The target was sulfide:quinone oxidoreductase from Nitrosomonas, possibly just one domain of it.

Target sequence: MSIVTTKLDEKLFITGQISVDDLAEIATAGYQSIICNRPDHEEGETQPTSLELEKAARILGINFIYLPIEVGPVSTRKIESFNKLLTELPGPILAFCNTGNRARALYELN

Starting binder sequence: GSSSLTREEALRILARALRDFREEAKARGFSEETIRAKMRELLLLMRELMRRGEPDKMREAAAEFYRRALR

All structures and binding changes described here were predicted by computation, not observed in experiments.

## Candidate 1: L43→R and R47→H

Both replacements fell on the binder's second helix, where L43 lay against the target's A24, E25 and T28, and R47 hydrogen-bonded to the backbone of target D21. The predicted outcome was a large loss of binding. The candidate could not be placed reliably on the target. Losing a nonpolar contact or shortening a hydrogen-bond donor could each have been responsible, and the starting design remained the running best.

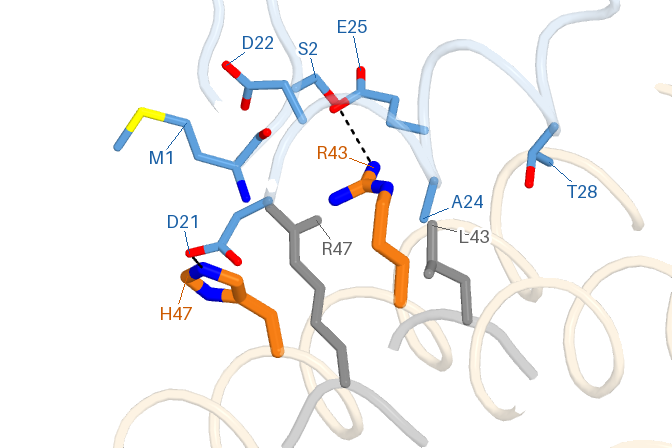
L43→R and R47→H near target D21, A24, E25 and T28, with old side chains gray, new ones orange and target residues blue. The close-ups each come from a single predicted structure, whose polar contacts are dashed; the discussion ignores those that don't recur across predictions.

## Candidate 2: R36→L

Binder R36, also on the second helix, only grazed the target's T28, A29 and G30. Changing it to leucine hurt predicted binding. No dependable binding position emerged, which the arginine's faint contacts did little to explain, and the candidate was dropped.

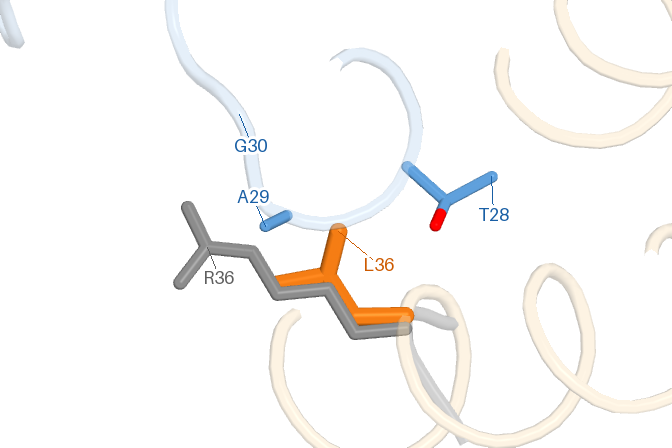
R36→L laid onto the earlier pose, beside target T28, A29 and G30.

## Candidate 3: R19→Y and R36→L

Here R36→L, at the position grazing target T28 to G30, was paired with R19→Y on the first helix, where the arginine had no consistent partner. Introducing the pair raised predicted binding greatly, and this became the running best.

Y19 settled against the target's L60 and G61, where a helix ends in a loop, and L36 against G30. The binder shifted: its R7 gained a salt bridge with target D21, and its L18 reached A24 and L60. In exchange, binder E8 lost its salt bridge with K55, and binder L11 left A56 and I59.

Only the tyrosine distinguished this from candidate 2, so it made the difference in that background, probably by laying a broad ring over leucine and the exposed backbone of glycine. Whether L36 helped alongside it remained unknown.

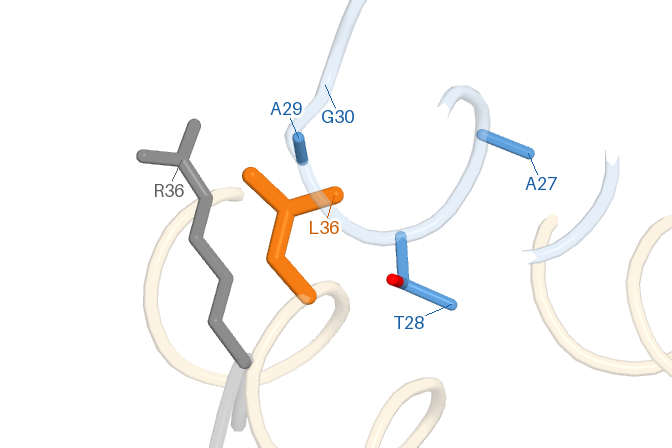
R36→L beside target A27, T28, A29 and G30.

## Candidate 4: R40→H

Binder R40 had formed a salt bridge with target E25 at the start, but in the running best it merely brushed T28. The modelled outcome of R40→H was a steep loss of binding. The candidate had no reliable placement and was discarded. So light a contact did not account for so large an effect.

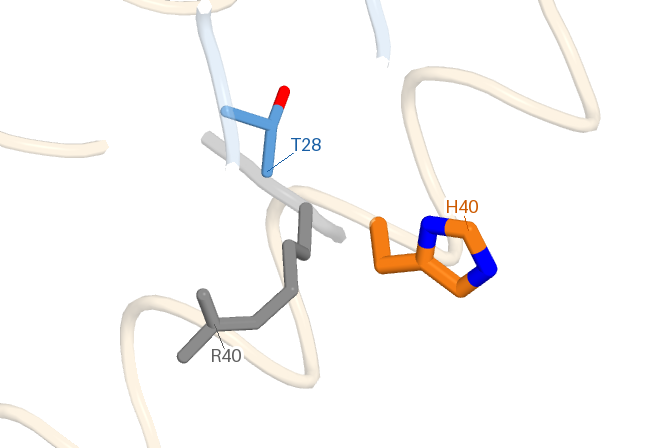
R40→H beside target T28.

## Candidate 5: L43→Y

Binder L43, resting on the target's A24, E25 and T28, became tyrosine. This hurt predicted binding badly. No convincing complex formed, and L43 stayed. Those target residues lie together on one helical face, and leucine probably fitted against them where a longer, rigid ring could not.

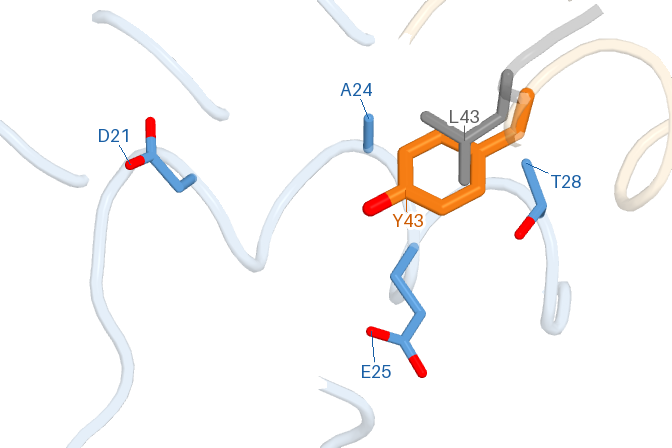
L43→Y with target D21, A24, E25 and T28.

## Candidate 6: L36→M and L43→H

Binder L36 lay against target G30, and L43 against A24, E25 and T28. Introducing methionine and histidine, respectively, lowered computed binding sharply. The binding position became uncertain, and neither was kept. Their effects could not be separated, although histidine, like arginine and tyrosine before it, brought a polar group to a spot that seemed to suit an aliphatic side chain.

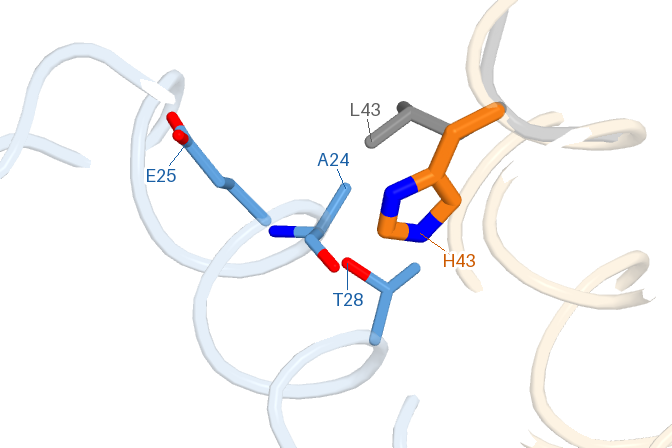
L43→H laid onto the earlier pose, with target A24, E25 and T28.

## Candidate 7: R40→M

Binder R40, in marginal contact with target T28, was now replaced by methionine. The outcome was a large predicted loss of binding, with no trustworthy placement, so R40 stayed. Methionine retained a long, flexible chain, yet it shared histidine's lack of a firm positive charge. Attraction to the acidic target helix may therefore have mattered even without a salt bridge.

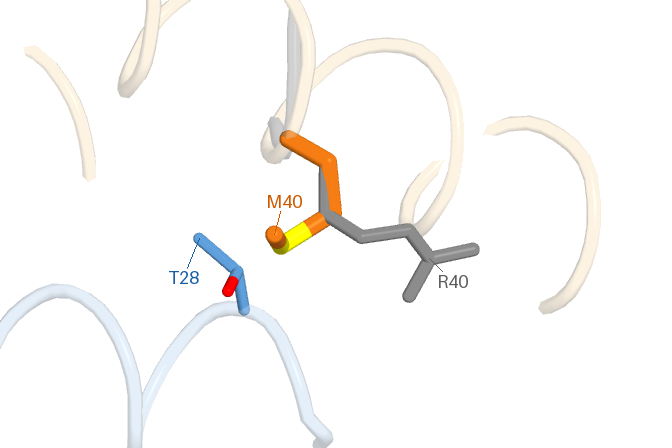
R40→M laid onto the earlier pose, beside target T28.

## Candidate 8: L18→D

L18, on the binder's first helix, spanned the target's A24, T28 and L60. Aspartate there greatly hurt predicted binding and was not kept.

The binder moved to a different site, where D18 lay against target C97, N98, T99, N101 and R102, hydrogen-bonding with N98 and T99 and forming a salt bridge with R102. Burying a carboxylate against the original, largely nonpolar patch was probably too costly, and the polar contacts elsewhere did not compensate.

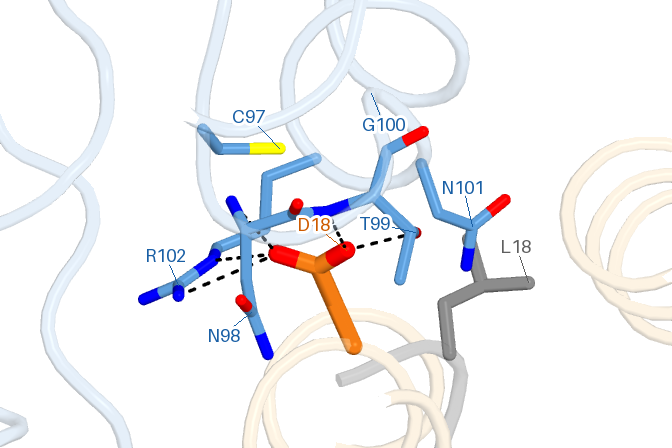
L18→D with the old binder laid onto the new pose, beside target C97 to R102.

## Candidate 9: L18→I and Y19→F

Binder L18 touched target A24, T28 and L60, while its neighbor Y19 covered L60 and G61. Introducing isoleucine and phenylalanine lowered predicted binding severely. The candidate found no secure position and was set aside. Both replacements were conservative, so hydrophobicity alone seemed insufficient. Either isoleucine's branching near the backbone or the missing tyrosine hydroxyl could have been the cause.

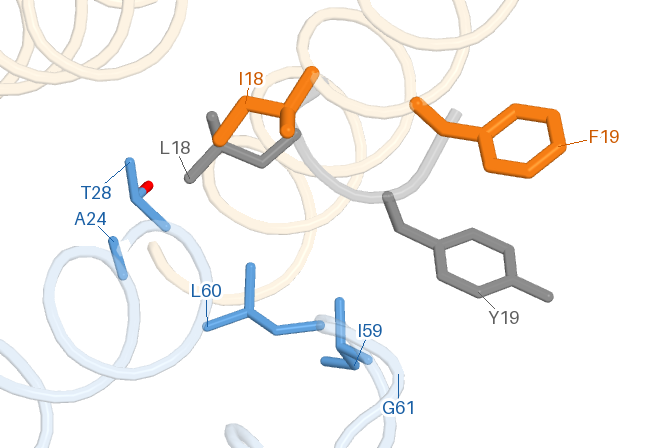
L18→I and Y19→F with target A24, T28, I59, L60 and G61.

## Candidate 10: R22→Q and M39→Q

R22, on the binder's first helix, skimmed target A27 and Q32, and M39, on the second, rested on A27 and T28. The computed outcome of making both glutamine was a large loss of binding. No credible complex resulted, and both were dropped. An amide plausibly suited those methyl-bearing target residues less well than methionine did, but R22→Q may have contributed too.

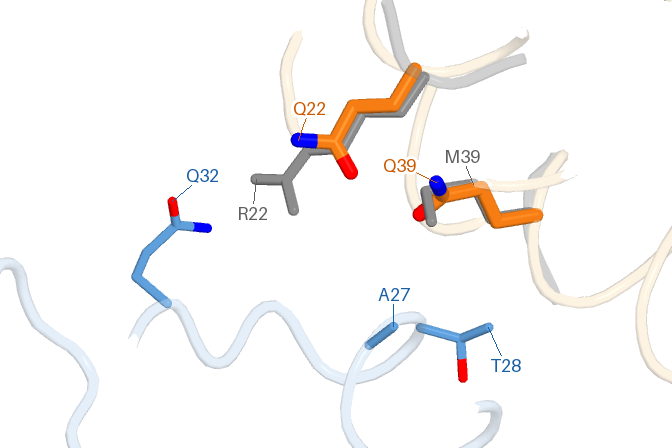
M39→Q and R22→Q laid onto the earlier pose, with target A27, T28 and Q32.

## Candidate 11: Y19→R and R47→K

Binder Y19, lying over target L60 and G61, reverted to arginine, while R47, then only lightly touching D21 and E25, became lysine. Together they hurt predicted binding heavily. The placement was unreliable, and the running best stood. This agreed with candidate 2, which also had R19 alongside L36, although the lysine prevented a clean comparison.

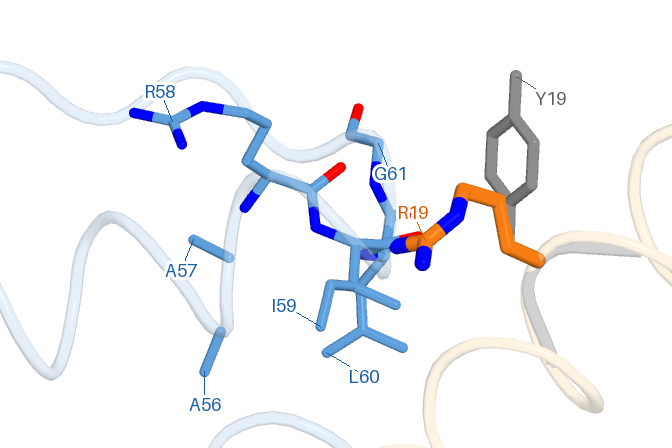
Y19→R laid onto the earlier pose, with target A56 to G61.

## Candidate 12: R22→V

This time binder R22, at the fringe of target A27 and Q32, was changed alone. Introducing valine lowered predicted binding markedly, leaving no well-defined complex, so R22 stayed. Its contacts were too slight to explain this. The lost charge or valine's poorer fit in a helix were possible reasons.

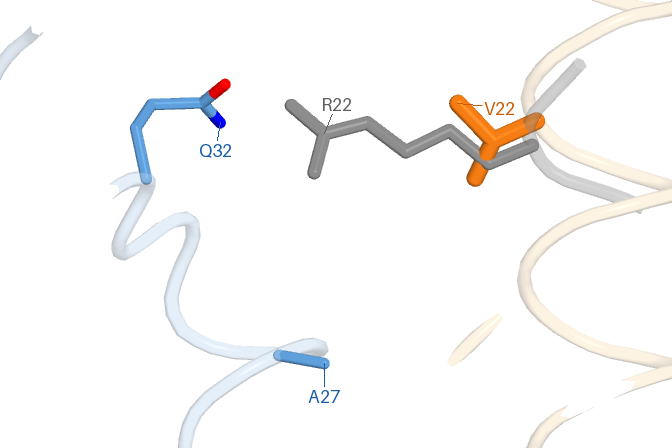
R22→V laid onto the earlier pose, with target A27 and Q32.

## Candidate 13: L14→E

L14, on the binder's first helix, lay against target A24. The predicted outcome of L14→E was a gain in binding, and the candidate became the running best.

E14 still lay against A24, presumably through its methylene groups, while binder L18 lost contact with T28. These contacts did not explain the gain. The carboxylate may have interacted favorably with the binder's own arginines, but that was conjecture.

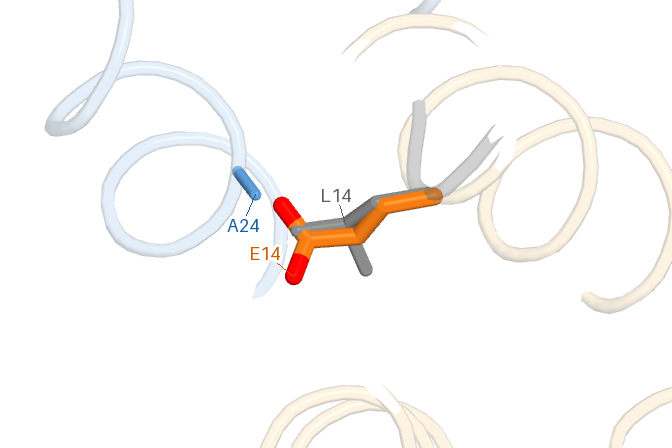
L14→E beside target A24.

## Candidate 14: E14→Q

Binder E14, against target A24, was exchanged for its neutral counterpart. Glutamine hurt modelled binding substantially, so E14 was retained.

Q14 still touched A24, but the binder shifted, its L18 regaining T28 and its L11 losing a contact with D21. Since glutamate outperformed both leucine and the similarly sized glutamine, its negative charge probably mattered, though it had no salt-bridge partner on the target.

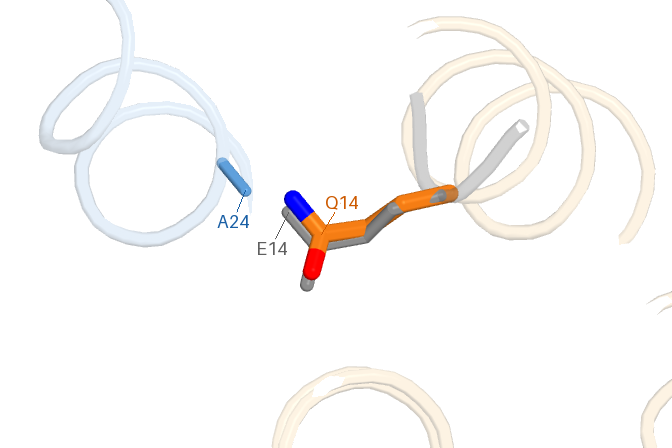
E14→Q beside target A24.

## Candidate 15: L18→M and Y19→K

In the running best, binder L18 bridged target A24 and L60, and Y19 covered L60 and G61. Introducing methionine and lysine lowered predicted binding greatly, and neither was kept. The binder took up a different pose, with M18 just reaching T28 and K19 lacking any lasting partner. Two flexible chains apparently could not reproduce the fit around L60, though neither was tested alone.

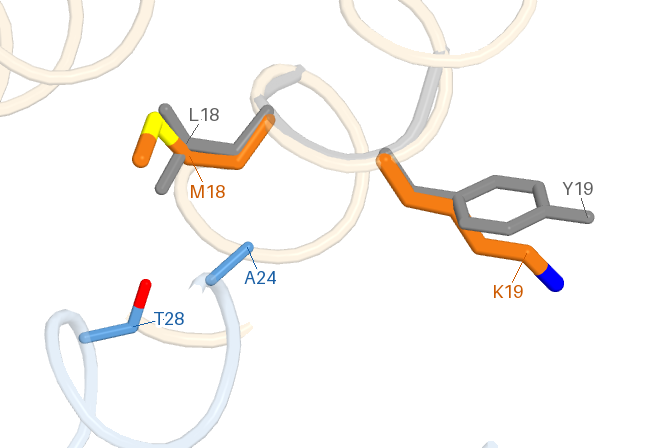
L18→M and Y19→K with the old binder laid onto the new pose, near target A24 and T28.

## Candidate 16: R47→K

Binder R47 hydrogen-bonded to the backbone of target D21 in the running best. The outcome of R47→K alone was a predicted loss of binding, milder than most, and R47 stayed.

K47 only brushed D21, while binder L11 lost D21 and L18 regained T28. Lysine preserved the charge, so the hydrogen bond probably depended on arginine's greater reach and its guanidinium group.

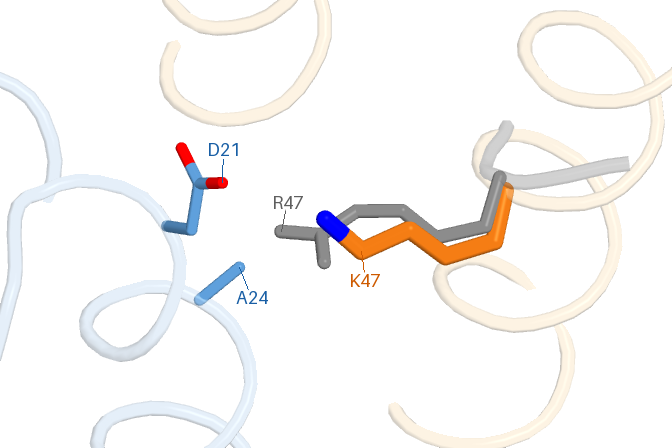
R47→K with target D21 and A24.

## Candidate 17: R12→V and R47→H

R12, on the binder's first helix, leaned on target I59, and R47 held the backbone of D21. Replacing them with valine and histidine hurt predicted binding badly, and the pair was discarded.

V12 still touched I59, but H47 had no stable contact, and binder L11 again lost D21. Histidine was probably too short for the hydrogen bond, although a cost from valine could not be excluded.

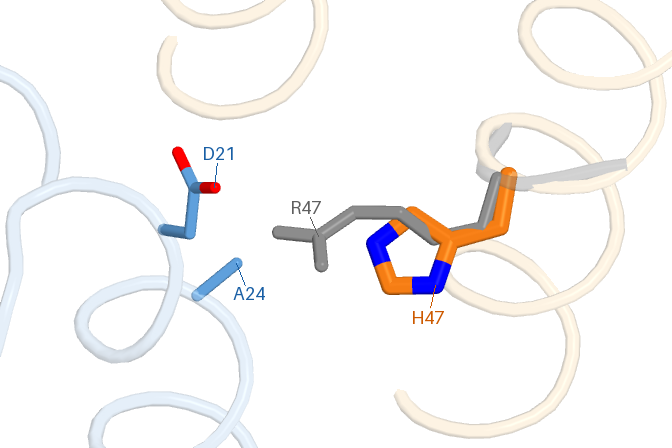
R47→H with target D21 and A24.

## Candidate 18: E14→D and R47→M

Binder E14 lay against target A24, with R47 bonded to the D21 backbone. Introducing aspartate and methionine lowered computed binding sharply, and neither was adopted.

In a different pose, D14 had no regular partner and M47 lay against target V20, A56 and I59. Aspartate may have been too short to reach A24, and methionine's side chain could not donate a hydrogen bond; either might have unseated the binder.

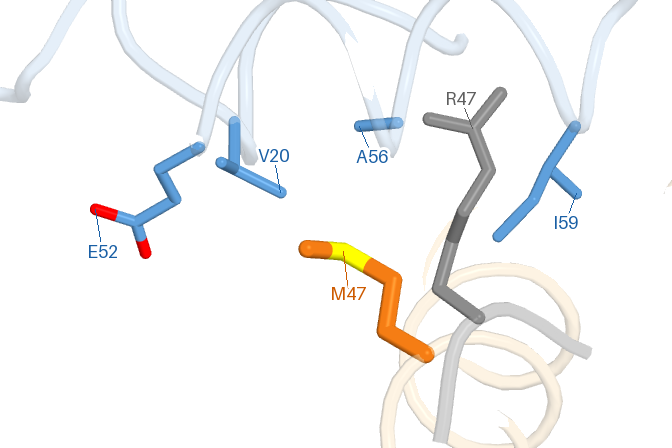
R47→M with the old binder laid onto the new pose, near target V20, E52, A56 and I59.

## The final design

The best design overall was candidate 13, carrying L14→E, R19→Y and R36→L. It was predicted to bind far better than the starting design, through a confidently modelled interface.

Final binder sequence: GSSSLTREEALRIEARALYDFREEAKARGFSEETILAKMRELLLLMRELMRRGEPDKMREAAAEFYRRALR

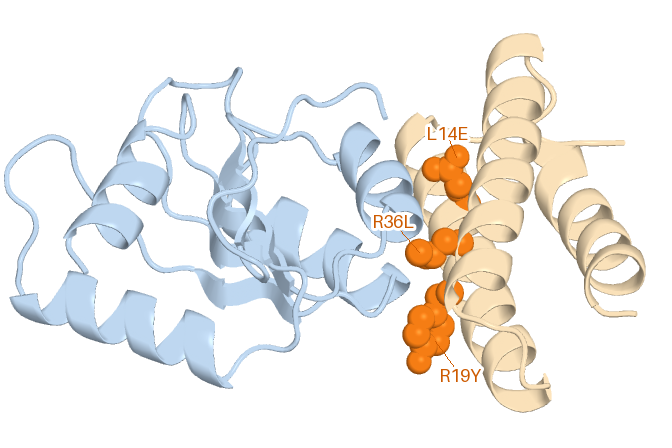
The final complex, with the target pale blue, the binder pale orange and side chains that differ from the start as orange spheres.

The predictions favored a largely nonpolar cover over two target patches, A24, A27 and T28 on one helix and I59, L60 and G61 at the end of another. On the binder's first helix, that meant leucine at 18 bridging A24 and L60, tyrosine at 19 over L60 and G61, and A15 and R12 against I59. On the second, it meant leucine at 43 and methionine at 39 around T28. L36 touched T28 and G30, but was unfavorable without Y19.

Around this core, the predictions favored long charged side chains: arginine at 47 for the backbone of target D21, glutamate at 14 beside A24, and arginines at 22 and 40 despite their modest contacts. Binder R7 and L11 also engaged D21, but were never varied. The changes to avoid, by these predictions, were a carboxylate at 18, an aromatic ring at 43, shorter side chains at 47, and loss of charge at 14, 22 or 40.